User: How does a binder cover a hydrophobic patch ringed by charged and polar groups without stranding their hydrogen-bonding needs? The target is a PTS EIIA type-1 domain-containing protein from Clostridia.

Target sequence: MIKKVNIDFISPMAGNIVPIESVEDEIFSDKVMGDGFAIIPTDGRVVAPFDSEIKVLYPGGHAIVLAHESGVAVMIHIGLELYKLGPELFEIYVEQEQKVKKGDILVKVNLKKAMESGVSLISPIVFINNEQIKVLKNNQNIALKERDIIEIYRDE

Starting minibinder: LKELYKKLKRAVKDGRKAIKAGRKIQKADNSSDGYQALGDAIEDSLDVIKEIFHEIKAEEARLNQ

This is the structural model for those sequences.
Amino acid sequence: MIKKVNIDFISPMAGNIVPIESVEDEIFSDKVMGDGFAIIPTDGRVVAPFDSEIKVLYPGGHAIVLAHESGVAVMIHIGLELYKLGPELFEIYVEQEQKVKKGDILVKVNLKKAMESGVSLISPIVFINNEQIKVLKNNQNIALKERDIIEIYRDE
Amino acid sequence: LKELYKKLKRAVKDGRKAIKAGRKIQKADNSSDGYQALGDAIEDSLDVIKEIFHEIKAEEARLNQ
């Protein structure tokens, strides 16, 4: 039985929210790694979408796995290839295994430098523990920490 | 070009298997190590697939000359 999870999810990035199916990489668009959405960012700040623990912080800060106490887990992948531009693109504010509160800054991307590179900025936000995601706002600009952008469902 | 698309299909299939295995590990281990196994499967698969995608785009551009 699929049930809605009671998590007050806020957007971890500001930008244009798009369906995960529109990401030009089959691992994301076919939901191989899980259901979710993507954001084309307009601002470099990346924040915790809910109270969680940093389970994995990839070197350089380009990908972050956060787990909520309920078992809901999300990977925030900042761009698809931005990490190849070097670690100086990212300013890291957290450590692996650190507990964070909803809205805490995790990483700040030098978005101006990223945009100058011509590399795609699309940033998948995927739930990695077989969660099902209903996207409530699509193909529109959303603010950092904007509420009510998705609903999260789990099979019991 | 056909060979590159075959390579892509195999990489996606391999990625799916790796991520499924990583999920089993993480379900048994809620520590950072368990999540690392799953996250690494995702990142490794993403890197492989993206490089093949770039090869396809480069070959398509070459064939347009």
């Amino acid at each position: 039985m699929i049930k809605k999870v009671n998590i007050d999810f806020i957007s971890p990035m500001a930008g244009n929210i798009v369906p995960i199916e529109s990401v030009e990489d089959e691992i994301f668009s076919d939901k191989v790694m899980g259901d979710g959405f993507a954001i084309i960012p307009t601002d470099g700040r990346v924040v915790a979408p809910f109270d969680s623990e940093i389970k994995v912080l990839y070197p350089g800060g380009h990908a972050i796995v956060l787990a909520h106490e309920s078992g809901v887990a999300v990977m925030i992948h900042i761009g698809l290839e931005l990490y190849k531009l070097g670690p100086e693109l990212f300013e890291i504010y957290v450590e692996q295994e650190q507990k964070v509160k909803k809205g805490d800054i995790l990483v700040k991307v030098n978005l101006k430098k990223a945009m100058e590179s011509g590399v795609s900025l699309i940033s998948p936000i995927v739930f990695i523990n077989n969660e099902q995601i209903k996207v409530l706002k699509n193909n529109q600009n959303i603010a950092l920490k904007e509420r009510d952008i998705i609903e999260i469902y789990r099979d019991e | 070009l056909k060979e590159l698309y075959k390579k892509l299909k195999r990489a996606v299939k391999d990625g799916r298997k790796a991520i499924k295995a990583g999920r089993k590990i993480q379900k048994a281990d809620n520590s950072s190590d368990g999540y690392q196994a799953l996250g690494d499967a995702i990142e490794d698969s993403l890197d492989v697939i993206k490089e093949i995608f770039h090869e396809i785009k480069a070959e398509e551009a070459r064939l347009n000359q």

Model: It has to pair nonpolar surfaces while replacing the water that polar groups lose. This binder lays two helices across a site where the target's Ile27, Phe28, Met33, Met75 and Ile128 lie among histidines, acids and lysines. All structures and outcomes here are computed rather than measured. Each variant is compared with the template, the best design so far.

User: What happens with binder Arg23 to Val?

Model: This mutation is expected to hurt badly. Arg23, in the first helix, hydrogen-bonds to the target's Asn130 and to the backbone of its Met33 and Ile128. Valine's short, nonpolar side chain can make no such bonds, a plausible cost in this template, though the variant cannot be placed reliably on the target.

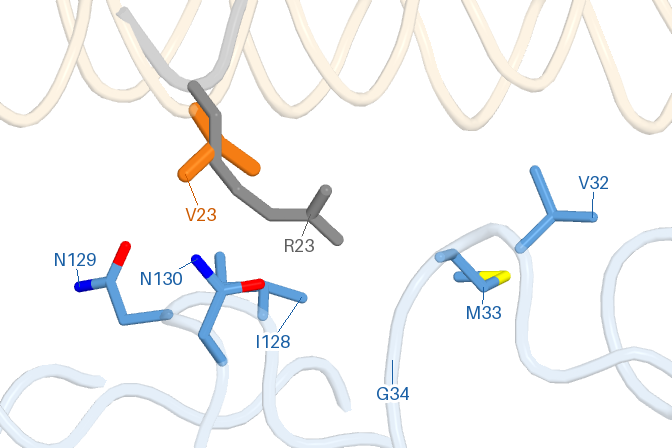
Binder Arg23 (gray) to Val (orange), overlaid on the template's pose, with target Met33, Ile128 and Asn130 in blue. Throughout, dashed lines are the polar contacts of just the one model drawn; the discussion ignores those that don't recur across predictions.

User: And Arg23 to Trp?

Model: The predicted effect is strongly negative. Tryptophan is large, but its rigid ring lacks arginine's flexible reach and array of hydrogen-bond donors. No dependable binding arrangement emerges, and bulk alone appears to be no substitute.

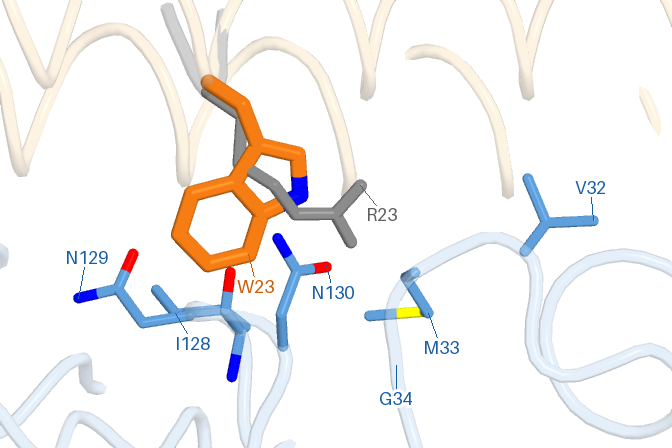
Arg23 to Trp, overlaid on the template's pose, near target Met33, Ile128 and Asn130.

User: What about Leu38 to Ala?

Model: It is predicted to impair binding. Leu38, in the binder's second helix, rests against target Ile128, whereas alanine keeps no consistent contact. Shortening the side chain probably gives up useful hydrophobic burial.

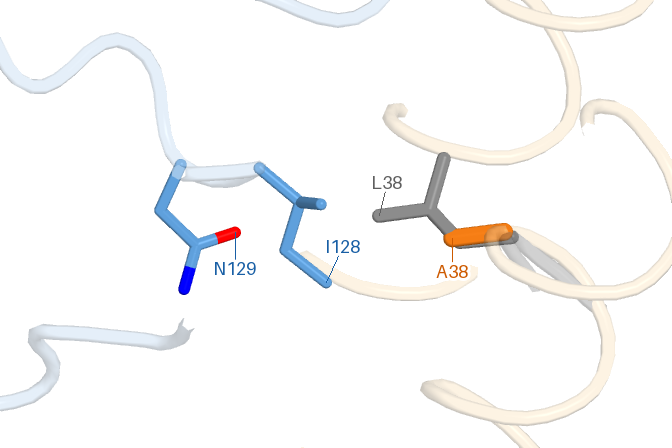
Leu38 to Ala, beside target Ile128 and Asn129.

User: How does Asp40 to Phe fare?

Model: It is expected to hurt. Asp40, in the second helix, hydrogen-bonds to target Tyr58 through both backbone and side chain. Phenylalanine cannot keep the side-chain bond, which may explain the loss, but the variant's placement is too uncertain to show where the ring goes.

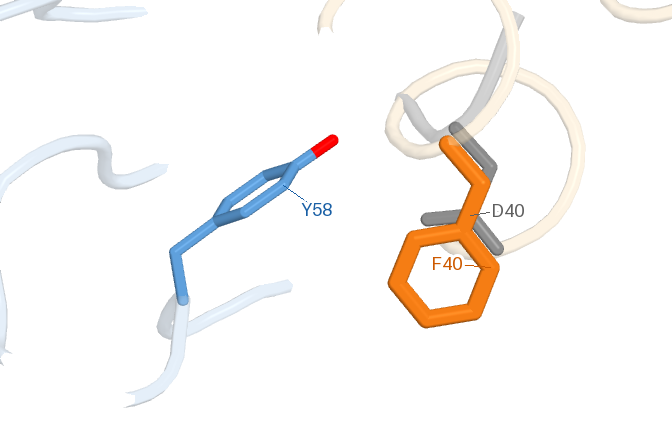
Asp40 to Phe, beside target Tyr58.

User: What does Tyr35 to Ser do?

Model: It is predicted to impair binding severely. Tyr35, early in the second helix, lies against Lys55, Val65, Ala67 and Ala73 on the target's strands. The variant has no reliable pose, but serine is presumably much too small to cover that surface.

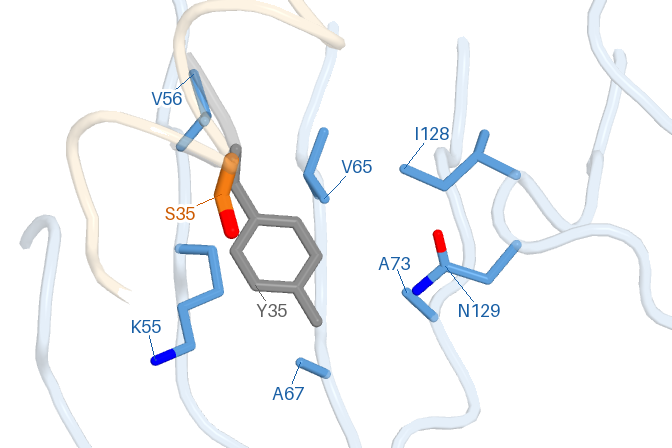
Tyr35 to Ser, overlaid on the template's pose, near target Lys55, Val65, Ala67 and Ala73.

User: And Tyr35 to His?

Model: Here too the predicted effect is strongly negative, and the binder's position is unresolved. Histidine keeps a ring, but a smaller, more polar one. Together with serine, it suggests that this mostly nonpolar surface needs tyrosine's broad face.

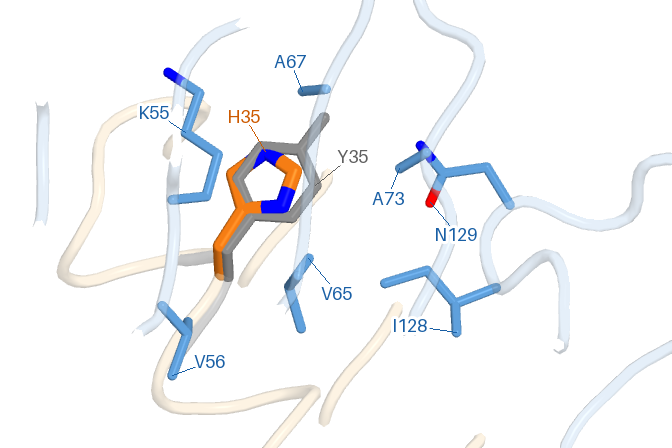
Tyr35 to His, with target Lys55, Val65, Ala67 and Ala73.

User: What comes of Ser32 to Gln?

Model: This is expected to hurt. Near the start of the second helix, Ser32 hydrogen-bonds to target Glu97 and the backbone of target Lys55. Glutamine instead leans on target Gln96, and the binder's loop residue Asn30 loses its backbone hydrogen bond to Lys55. The short serine probably lets this end of the binder sit close.

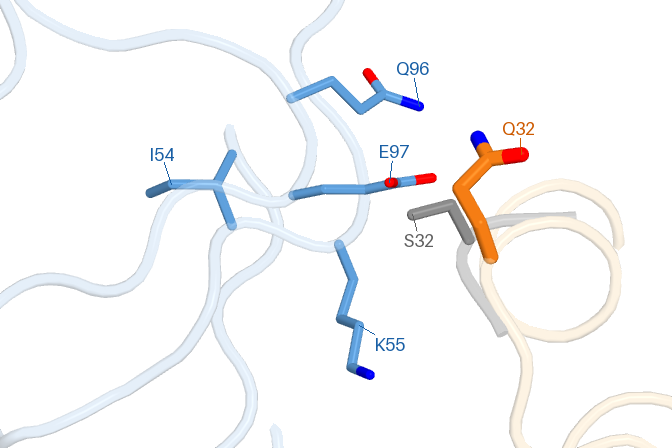
Ser32 to Gln, near target Lys55, Gln96 and Glu97.

User: How about Arg23 to Leu?

Model: A large negative effect is predicted, again without a trustworthy pose. Leucine suits a helix better than valine, so poor helix formation is an unlikely common explanation. This template seems to depend on arginine's hydrogen bonds, and the starting design stays in place.

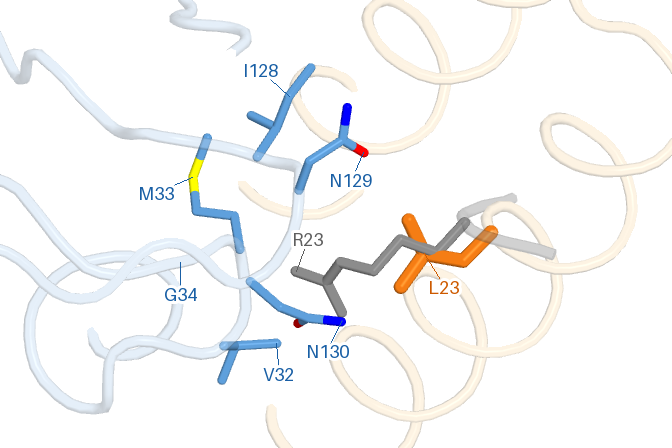
Arg23 to Leu, overlaid on the template's pose, near target Met33, Ile128 and Asn130.

User: What happens with Phe53 to His?

Model: It is predicted to improve binding. Phe53, far along the second helix, only grazes target Glu24, while histidine hydrogen-bonds to target Glu26. A polar ring plausibly suits this acidic edge better.

Other contacts shift too. Binder Leu46 and Ile49 now meet target Asp25, and binder Tyr35 gains a hydrogen bond to target Asn129 while leaving Ala67. The bonds from binder Gln26 to target Asn129 and binder Ser32 to target Glu97 disappear, so the benefit may not be purely local. This variant becomes the template.

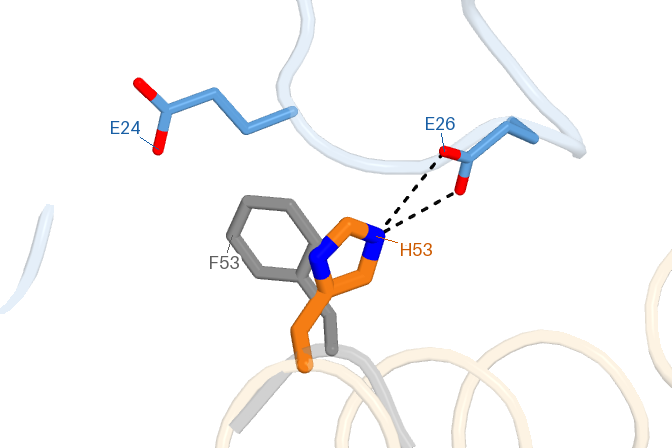
Phe53 to His, beside target Glu24 and Glu26.

User: What about Gln36 to Ile?

Model: The predicted effect is negative. At this second-helix position, both glutamine and isoleucine sit against target Val56, so the contacts do not explain the difference. Gln36 stays.

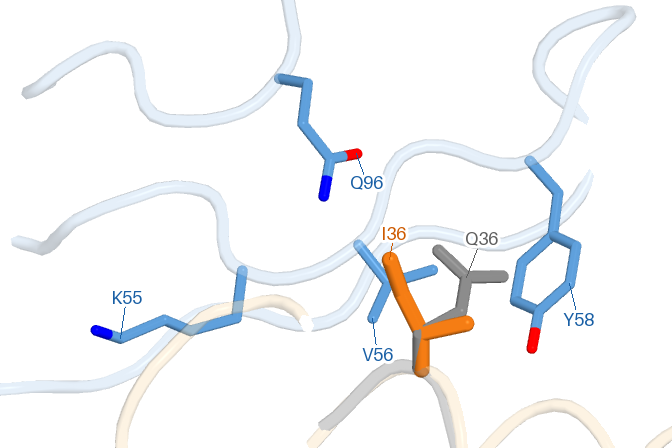
Gln36 to Ile, with target Lys55, Val56, Tyr58 and Gln96.

User: How does Leu38 to Ala fare on this template?

Model: It is expected to hurt greatly. Alanine again loses leucine's contact with target Ile128, and new packing between binder Arg23 and target Met33 does not compensate. Losses on two templates suggest that nonpolar bulk matters here.

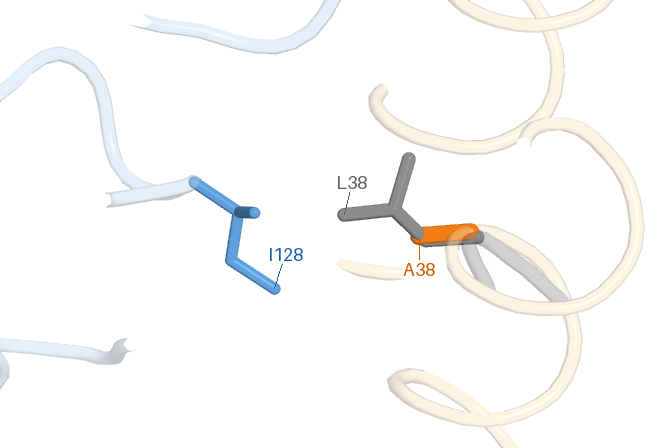
Leu38 to Ala, beside target Ile128.

User: And Lys50 to Ala?

Model: This mutation is expected to help. Both side chains touch target Glu81 from the second helix, so the contacts offer no clear reason. Lysine makes no salt bridge there, and alanine may simply favor the helix and spare the cost of restraining a flexible chain. Ala50 joins His53 in the template.

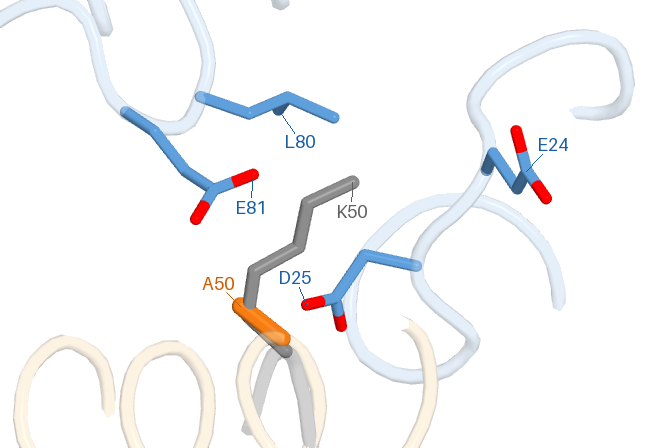
Lys50 to Ala, near target Glu24, Asp25, Leu80 and Glu81.

User: What does Arg23 to Thr do?

Model: The predicted effect is roughly neutral. In this template, Arg23 still bonds to the backbone of target Met33 and Ile128, though no longer to Asn130. Threonine makes no lasting contact, while binder Ile19 gains packing against Met33.

Arginine's bonds are therefore not always essential. The template with His53 and Ala50 may tolerate their loss better, or threonine may differ from the hydrophobic replacements. Since both template and residue differ from the earlier variants, these explanations cannot be separated. Arg23 is kept.

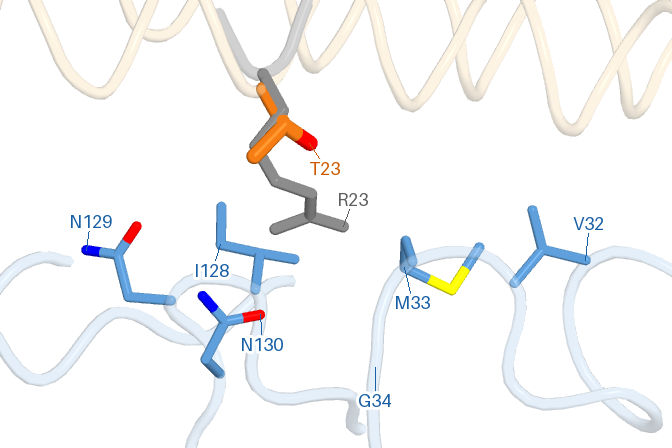
Arg23 to Thr, near target Met33, Ile128 and Asn130.

User: What comes of Lys27 to Arg?

Model: Predicted binding is about the same. Either residue only brushes target Asn130 from the first helix, and the positive charge is conserved, which probably makes this an easy exchange. Binder Ser32 picks up a contact with target Gln96, but the template is unchanged.

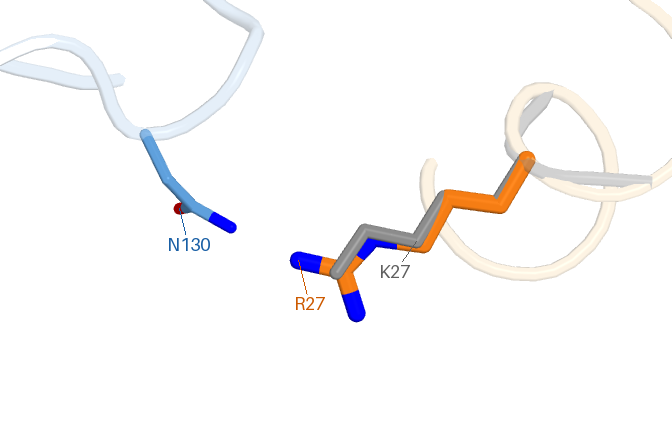
Lys27 to Arg, beside target Asn130.

User: How about Ile42 to Val?

Model: It is expected to make little difference. Valine keeps isoleucine's contacts with target Met33 and Met75 from the second helix, while binder Leu38 shifts from target Ile128 to Met33. The flexible methionines may accommodate a slightly smaller branched side chain. The template retains Ile42.

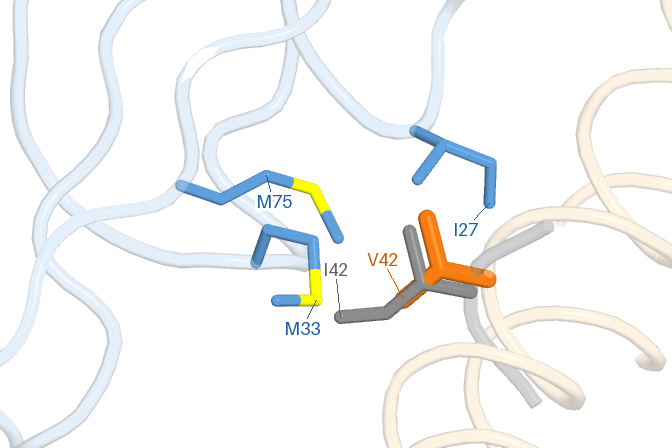
Ile42 to Val, with target Ile27, Met33 and Met75.

User: And Glu43 to Met?

Model: The predicted effect is positive. Glu43, in the second helix, lies against target Tyr58 and hydrogen-bonds to target His62 and His77. Methionine gives up those bonds but nestles against the same residues, and also reaches target Ala63 and Met75. Burying a carboxylate means stripping away its water, so a neutral, flexible chain may fill this pocket more cheaply.

Elsewhere, binder Ile19 trades target Val32 for Met33, and binder Leu46 loses touch with target His77. Met43 is carried forward.

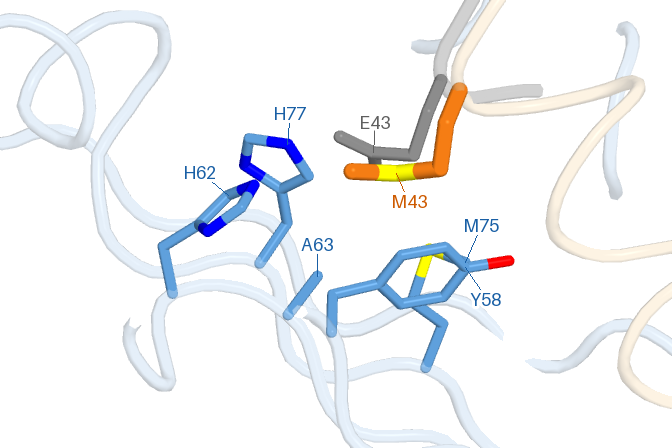
Glu43 to Met, among target Tyr58, His62, Ala63, Met75 and His77.

User: Which design comes out best overall?

Model: The one combining Phe53 to His, Lys50 to Ala and Glu43 to Met. It is predicted to bind far better than the start, with a confidently modelled interface.

Final sequence: LKELYKKLKRAVKDGRKAIKAGRKIQKADNSSDGYQALGDAIMDSLDVIAEIHHEIKAEEARLNQ

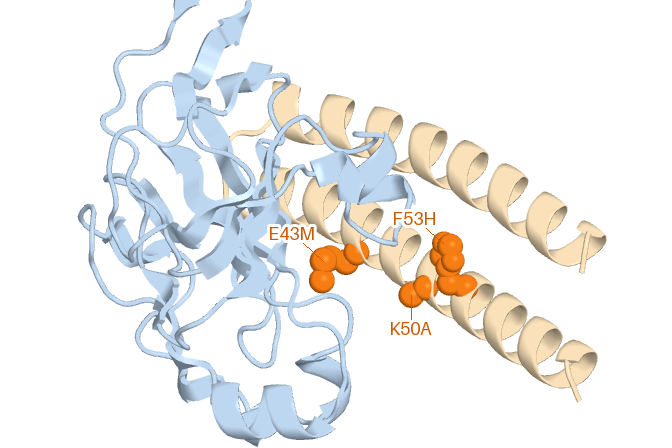
The final complex, with the target pale blue, the binder pale orange and the mutated side chains Met43, Ala50 and His53 as orange spheres.

User: What does this target want from a binder, then?

Model: The predictions favor a nonpolar stripe along the binder's second helix. It has a broad aromatic ring at Tyr35 over the target's strands, Leu38 against target Ile128, isoleucine or valine at position 42 against the target's methionines, and a flexible, uncharged Met43 in the histidine-lined pocket.

Around that stripe, they favor polar side chains with definite partners: binder Ser32 for the target's Lys55 backbone, Asp40 for target Tyr58 and His53 for target Glu26. On the first helix, arginine is the safest choice at position 23, where it reaches the target's backbone, although threonine is tolerated on a later template. Lysine and arginine serve about equally at binder position 27. Alanine is preferred to lysine at 50, and glutamine to isoleucine at 36, for reasons the contacts leave open.

The predictions argue against shrinking binder Tyr35 or Leu38, lengthening Ser32 to glutamine, or exchanging Arg23 or Asp40 for hydrophobic residues. Added hydrophobicity is expected to help where it fills a pocket, even at the price of hydrogen bonds, while the rim appears to reward polar groups that meet a partner.